Designing a minibinder against a Deinococcus glutaredoxin family protein

The target is a glutaredoxin family protein from Deinococcus.

Target sequence: MSPLPLLTLYTRIGCHLCEQAEENLARLEFRVQLLDVDTSAEWRQQYGDDVPVLALGEQVLARGVLSPGRLSMIKLQLMRAAELPTPAHPESERPEG

Starting binder sequence: NGAEFVVRKGPYEYYFYPISRRNRRRAFRLLRRLLREGYPAELILVIVRGRRRYAVEKNPDEQ

The two are predicted to dock like this:
Amino acid sequence: MSPLPLLTLYTRIGCHLCEQAEENLARLEFRVQLLDVDTSAEWRQQYGDDVPVLALGEQVLARGVLSPGRLSMIKLQLMRAAELPTPAHPESERPEG
Amino acid sequence: NGAEFVVRKGPYEYYFYPISRRNRRRAFRLLRRLLREGYPAELILVIVRGRRRYAVEKNPDEQ
């Protein structure tokens, strides 16, 4: 069993693509915190035209149409990274992870 | 707030909504209200008892 890191999805109310992405993320058992871009002027400016935006920390992993196939590839990449023993310094091996 | 069910775990409350367009709005609306009221709160996608849901986590202890 490989735990996935907690991801962030920049999203908004009334966004159909965002709804589909959230459904796909849940089906694929991602751990995701949902951030409403309209609650922050910074997030709205930075991500509002691109929602949904999936990120790990500050690293954008994908945006736009987050199909099950695209998300499955990301899941495999994250699971592979989680197998590496990278204890205290995530940016020491690769920036952002 | 329209939650399907609520679970209380220590100081935390978790409001669960099945995934749908209407419930998505309810979950986001609850999240925004809790944050405006000063509660620490998060919205997370989860699977509970084999069903995908939005979960709004509220900490009743304010910061």

All structures and binding effects described here are computed, not measured.

1. The starting binder is the first parent sequence. Its L43, on strand 3, rests against target L34, and their backbones share a hydrogen bond. Would you estimate that L43Y improves, impairs or maintains binding? Prediction: It likely impairs binding severely. The candidate cannot be placed reliably on the target, perhaps because a rigid aromatic ring is too bulky where the two strands pair.

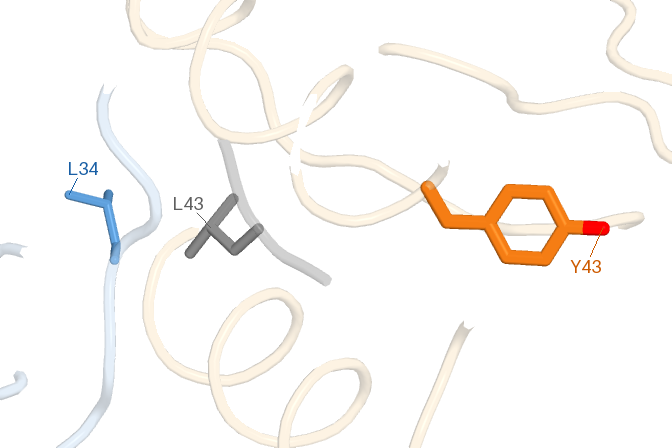
L43Y laid onto the parent's pose beside target L34, with the old side chain gray, the new one orange and the target blue. Throughout, dashed lines are the polar contacts of just the one model drawn; the text counts only contacts that most of the models share.

2. Further along that strand, binder L45 touches target E22, V32 and L34 and makes a backbone hydrogen bond with V32. Suppose L45D were introduced: what would happen to binding? Prediction: It would probably weaken greatly. No dependable bound structure emerges. Aspartate would put a negative charge beside two hydrophobic side chains and a glutamate, presumably a costly arrangement.

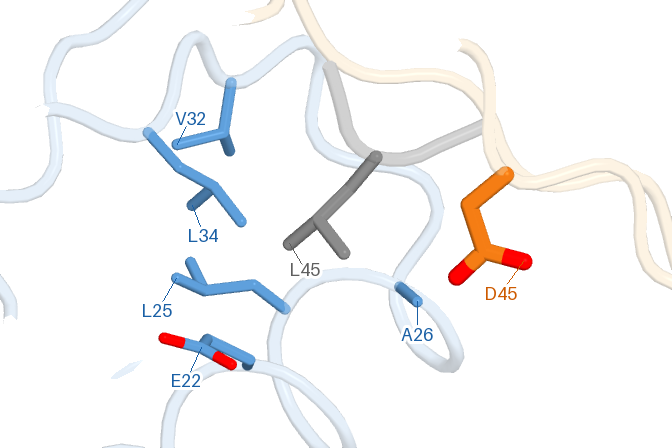
L45D laid onto the parent's pose, among target E22, L25, A26, V32 and L34.

3. On helix 1, binder F28 lies against target T11, I13, L34 and D36. Is F28R likely to make the binder stickier? Prediction: No, likely far less sticky. How this candidate would sit is uncertain. Although arginine could in principle pair with target D36, the patch seems to need a nonpolar cover.

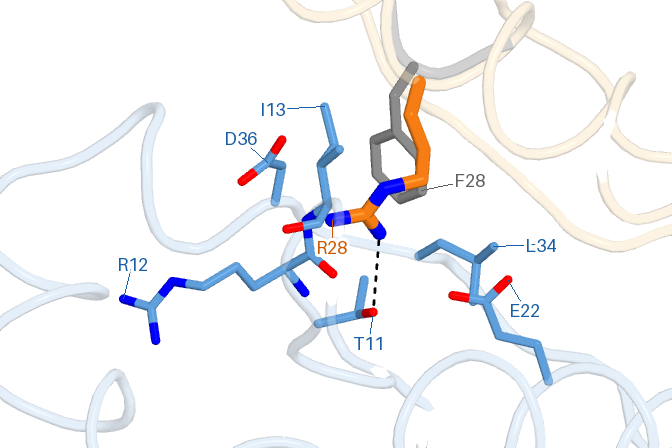
F28R with target T11, I13, L34 and D36.

4. The substitution L45W enlarges the binder leucine that meets target E22, V32 and L34. True or false: this makes a weaker binder? Prediction: True, it likely becomes much weaker. The complex has no trustworthy geometry. Tryptophan is hydrophobic too, so the result suggests that size and shape also matter here.

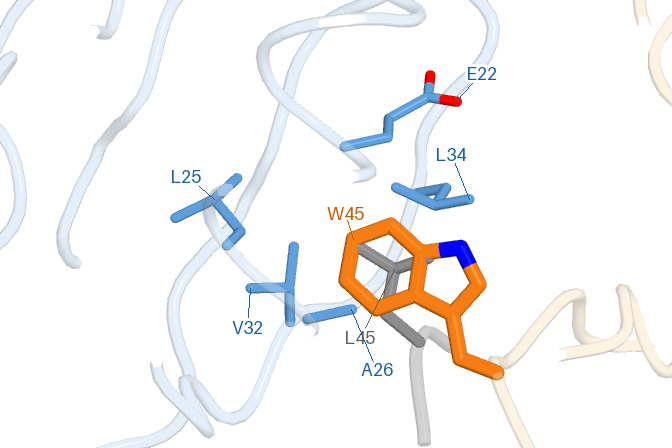
L45W with target E22, L25, A26, V32 and L34.

5. Binder L43 meets target L34 through both backbone and side chain. Does L43M improve, impair or maintain binding? Prediction: It likely maintains binding, and the parent sequence keeps leucine. Methionine preserves both the hydrogen bond and the packing, probably because its flexible chain adapts to a space that tyrosine cannot.

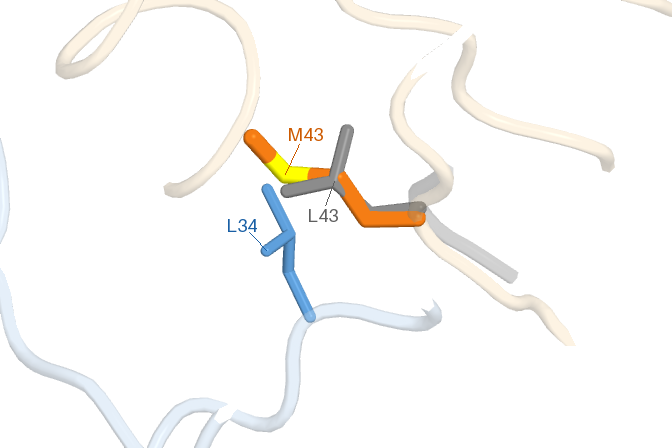
L43M beside target L34.

6. From helix 1, binder R24 hydrogen-bonds to target T11 and the backbone of R12, lies along E19 and E22, and forms a salt bridge with E22. What would happen if R24D were introduced? Prediction: Binding would probably fall sharply. No convincing docked arrangement is found. Aspartate is presumably too short for those hydrogen bonds, and its charge would oppose both glutamates.

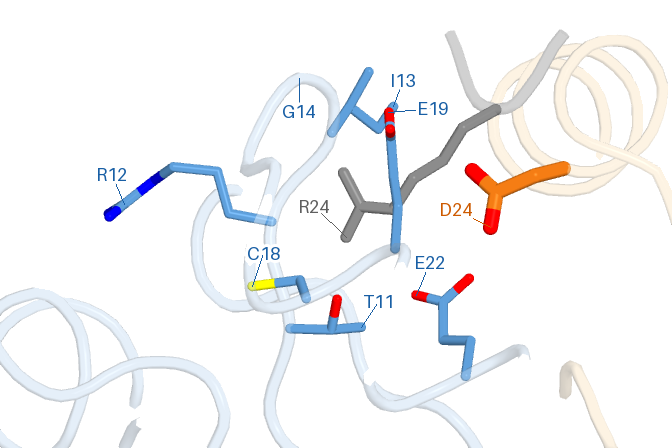
R24D with target T11, R12, E19 and E22.

7. Binder L45 sits among target E22, V32 and L34. Is L45E likely to make the binder stickier? Prediction: No, likely much less sticky. As with aspartate, the binder's placement is unresolved. Glutamate's extra length apparently does little to relieve the cost of putting an acid in this largely nonpolar spot.

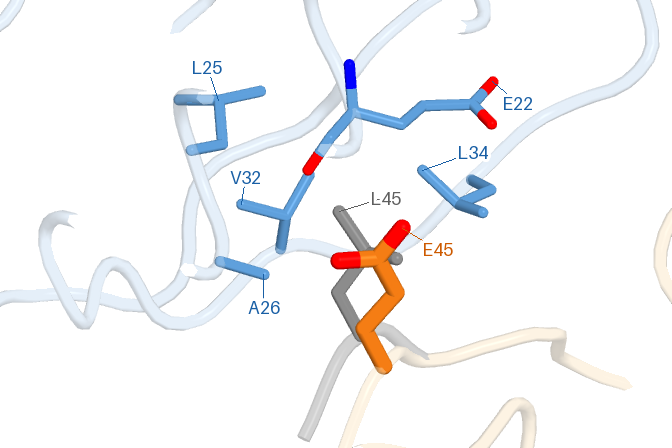
L45E among target E22, L25, A26, V32 and L34.

8. Binder R32, on helix 1, forms a salt bridge with target D36 and touches T39. True or false: R32Y weakens binding? Prediction: False, expected binding barely shifts, and the parent sequence is still the starting one. Tyrosine hydrogen-bonds to target D36 and lies against I13, D36 and T39, which plausibly makes up for the lost salt bridge.

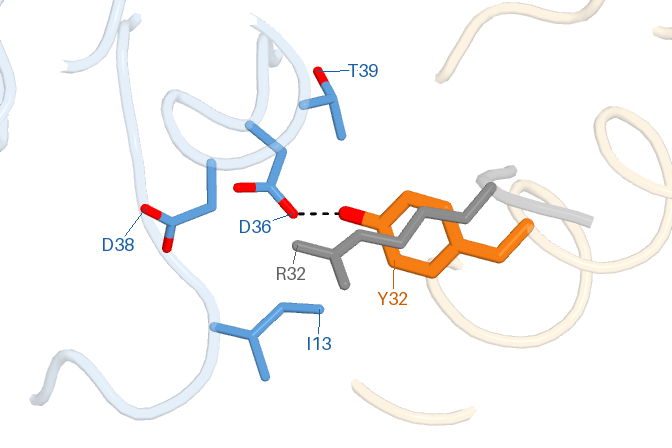
R32Y with target I13, D36, D38 and T39.

9. Binder I44, between the two leucines of strand 3, only grazes target V32. Would you expect I44F to improve, impair or maintain binding? Prediction: It likely improves binding greatly, and this candidate becomes the parent sequence. The ring settles against target Q33, while binder F28 loses contact with target L34. The larger side chain probably adds useful packing along the paired strands.

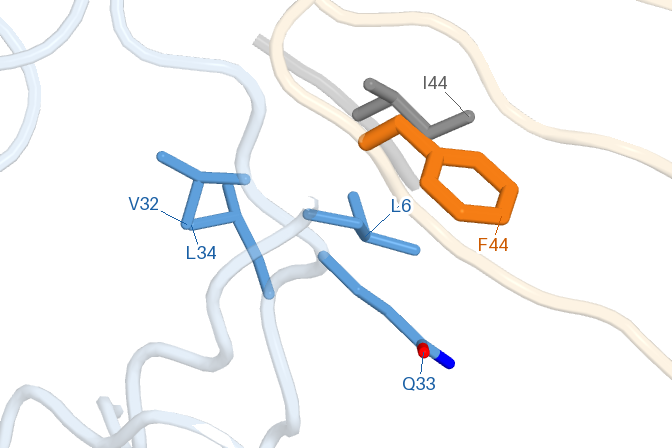
I44F with target L6, V32, Q33 and L34.

10. In the new parent sequence, R52 on strand 4 leans on target A26. Suppose R52L were introduced: how would binding respond? Prediction: It would probably weaken a great deal. Leucine touches both A26 and R27 of the target, so the contacts do not explain the loss. Removing a positive charge near a generally acidic surface is one possible cause.

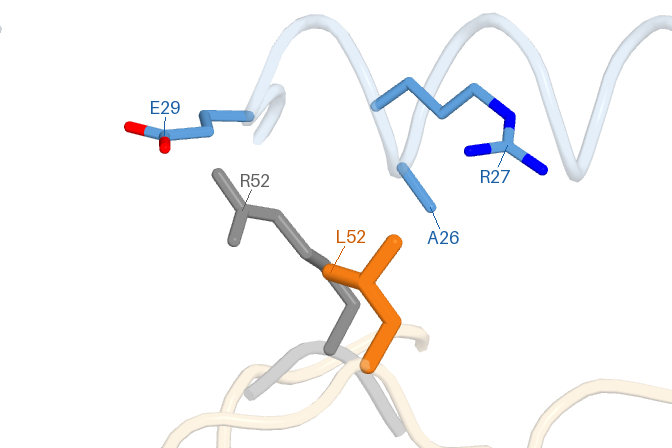
R52L with target A26, R27 and E29.

11. Binder F28 now covers target T11, R12, I13 and D36. Is F28M likely to make the binder stickier? Prediction: No, binding is likely unchanged, so phenylalanine stays. Methionine keeps all these neighbors except T11. Set beside the arginine result, this suggests that hydrophobic character matters more here than an aromatic ring.

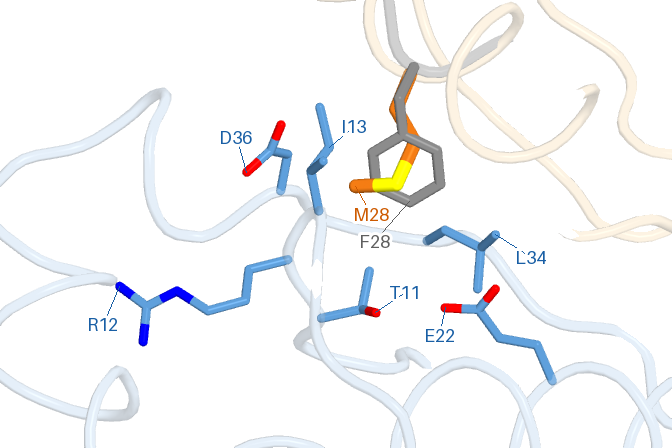
F28M with target T11, R12, I13 and D36.

12. In this parent sequence, R32 touches target I13 and forms salt bridges with D36 and D38. True or false: R32V makes a weaker binder? Prediction: True, it likely becomes weaker. Valine only brushes target D36 and T39, although binder F28 regains target L34. Unlike arginine and tyrosine, valine seems to lack the reach and polar tip needed to engage D36.

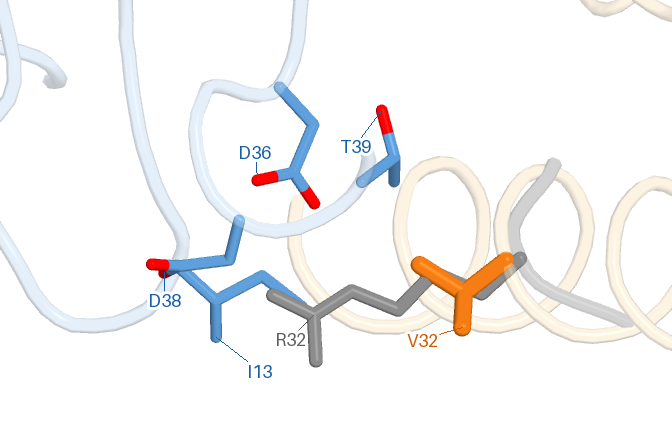
R32V with target I13, D36, D38 and T39.

13. The substitution L43I moves the branch point of the binder side chain resting on target L34. Does it improve, impair or maintain binding? Prediction: It likely maintains binding and is not carried forward. Isoleucine keeps the packing and backbone hydrogen bond, and binder F28 again reaches target L34. An aliphatic side chain of similar size appears sufficient.

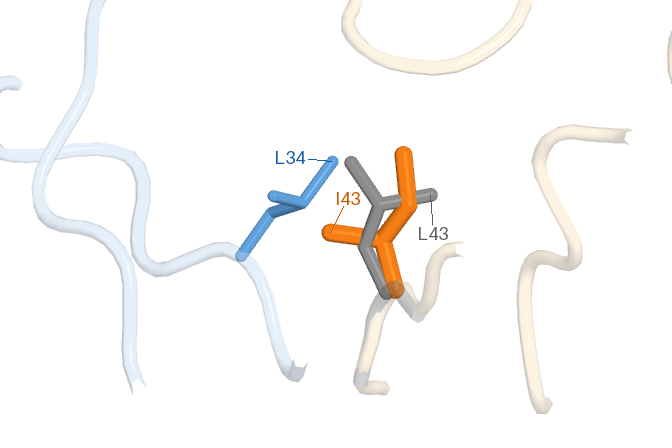
L43I beside target L34.

14. Binder I19 lies in a loop, making only glancing contact with target E23 and A26. What would happen if I19M were introduced? Prediction: Binding would likely improve, and I19M joins I44F in the parent sequence. Methionine lies against E22, E23 and A26 on the target helix, and binder F28 recovers target L34. The longer, unbranched chain probably spans a gap that isoleucine leaves open.

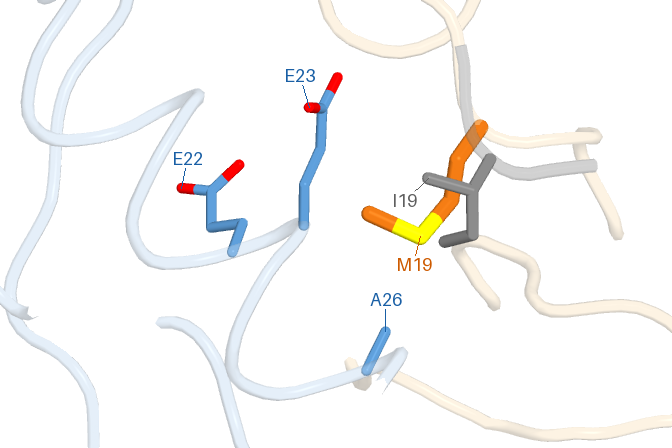
I19M with target E22, E23 and A26.

15. With M19 and F44 in place, binder L45 still contacts target E22, V32 and L34. Is L45W likely to make this version stickier? Prediction: No, likely far less sticky. Tryptophan adds contacts with target L25 and A26 and a hydrogen bond to the F30 backbone, but the backbone bond to V32 disappears. Binder R32 gains target T39, while binder M19, R21 and F28 lose their packing against target E22, E19 and R12, respectively. The large ring seems to win local contacts by displacing the surrounding interface.

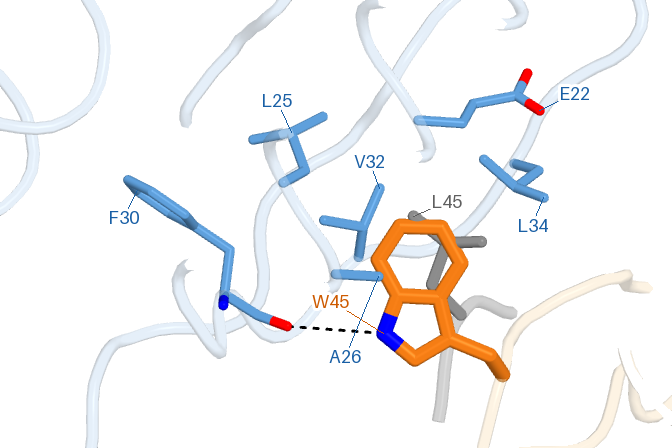
L45W with target E22, L25, A26, F30, V32 and L34.

16. Binder R24 still links target T11, R12, E19 and E22. True or false: R24V weakens binding? Prediction: True, it likely becomes much weaker. Valine scarcely reaches target E22, and the hydrogen bonds and salt bridge are gone. Binder R25 picks up target I13, and binder F28 trades target R12 for L35. Since both a neutral and an acidic replacement fare badly, arginine's own polar network is probably what matters.

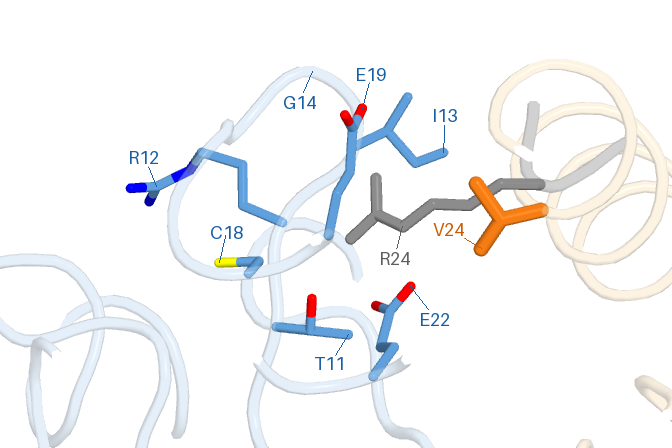
R24V with target T11, R12, E19 and E22.

17. Binder L43 remains paired with target L34. Now that the parent sequence carries M19, would L43I improve, impair or maintain binding? Prediction: It likely maintains binding, so leucine stays. The packing and backbone bond persist, though binder F28 slips away from target R12. The position again seems indifferent to where the side chain branches.

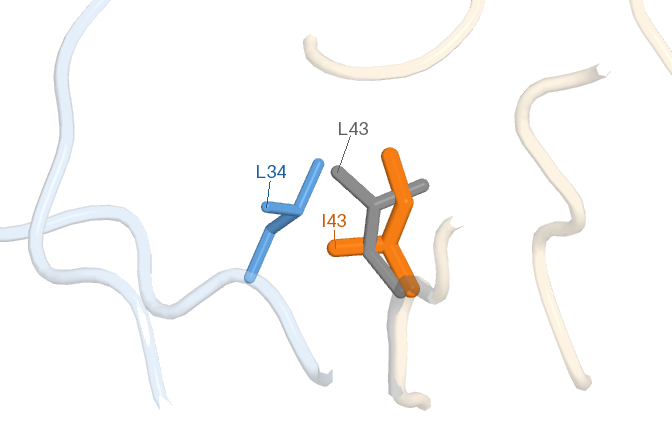
L43I next to target L34.

18. Binder K58, on strand 4, has no lasting contact with the target. Suppose K58V were introduced: what would happen to binding? Prediction: It would likely improve, and the substitution is kept. Valine makes no consistent contact either, so the interface offers no explanation. It does favor beta strands and may steady the binder's own fold.

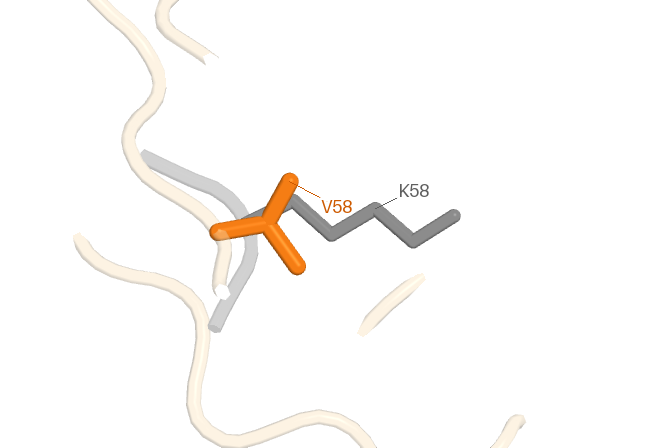
K58V, with no target residue near enough to be drawn.

The best design overall carries I19M+I44F+K58V and is predicted to bind far better than the start.

Final binder sequence: NGAEFVVRKGPYEYYFYPMSRRNRRRAFRLLRRLLREGYPAELFLVIVRGRRRYAVEVNPDEQ

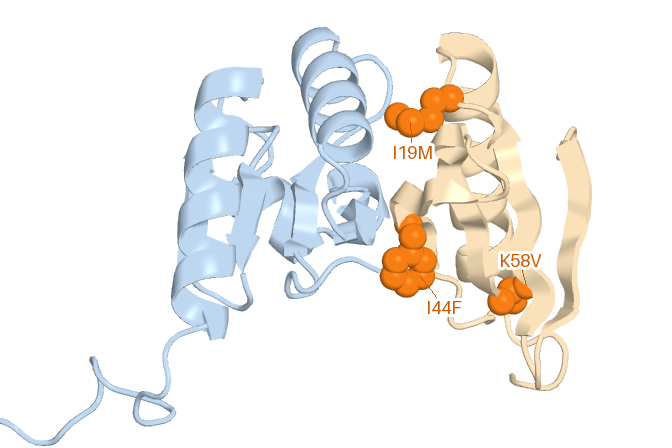
The whole final complex, with the target pale blue, the binder pale orange and the side chains of I19M+I44F+K58V as orange spheres.

The predictions favor a binder whose strand 3 pairs, backbone to backbone, with target V32 and L34. Binder position 43 suits a medium-sized nonpolar residue, whether leucine, isoleucine or methionine. Position 45 does best with leucine among the residues tried, and phenylalanine at 44 extends the packing to target Q33.

On the binder's helix 1, they favor arginine at 24 to link target T11, R12 and E22, phenylalanine or methionine at 28 to cover the patch around target I13, and arginine or tyrosine at 32 to reach target D36. Elsewhere on the binder, methionine at 19 lies against the target helix, while arginine at 52 and valine at 58 are preferred for reasons the contacts leave open.

The changes to avoid, by these predictions, are large rings at binder positions 43 and 45, acids at 45, arginine at 28, short side chains at 24 and 32, and leucine at 52. Extra bulk appears most useful where the existing side chain falls just short of the target, and risky where the strands already fit closely.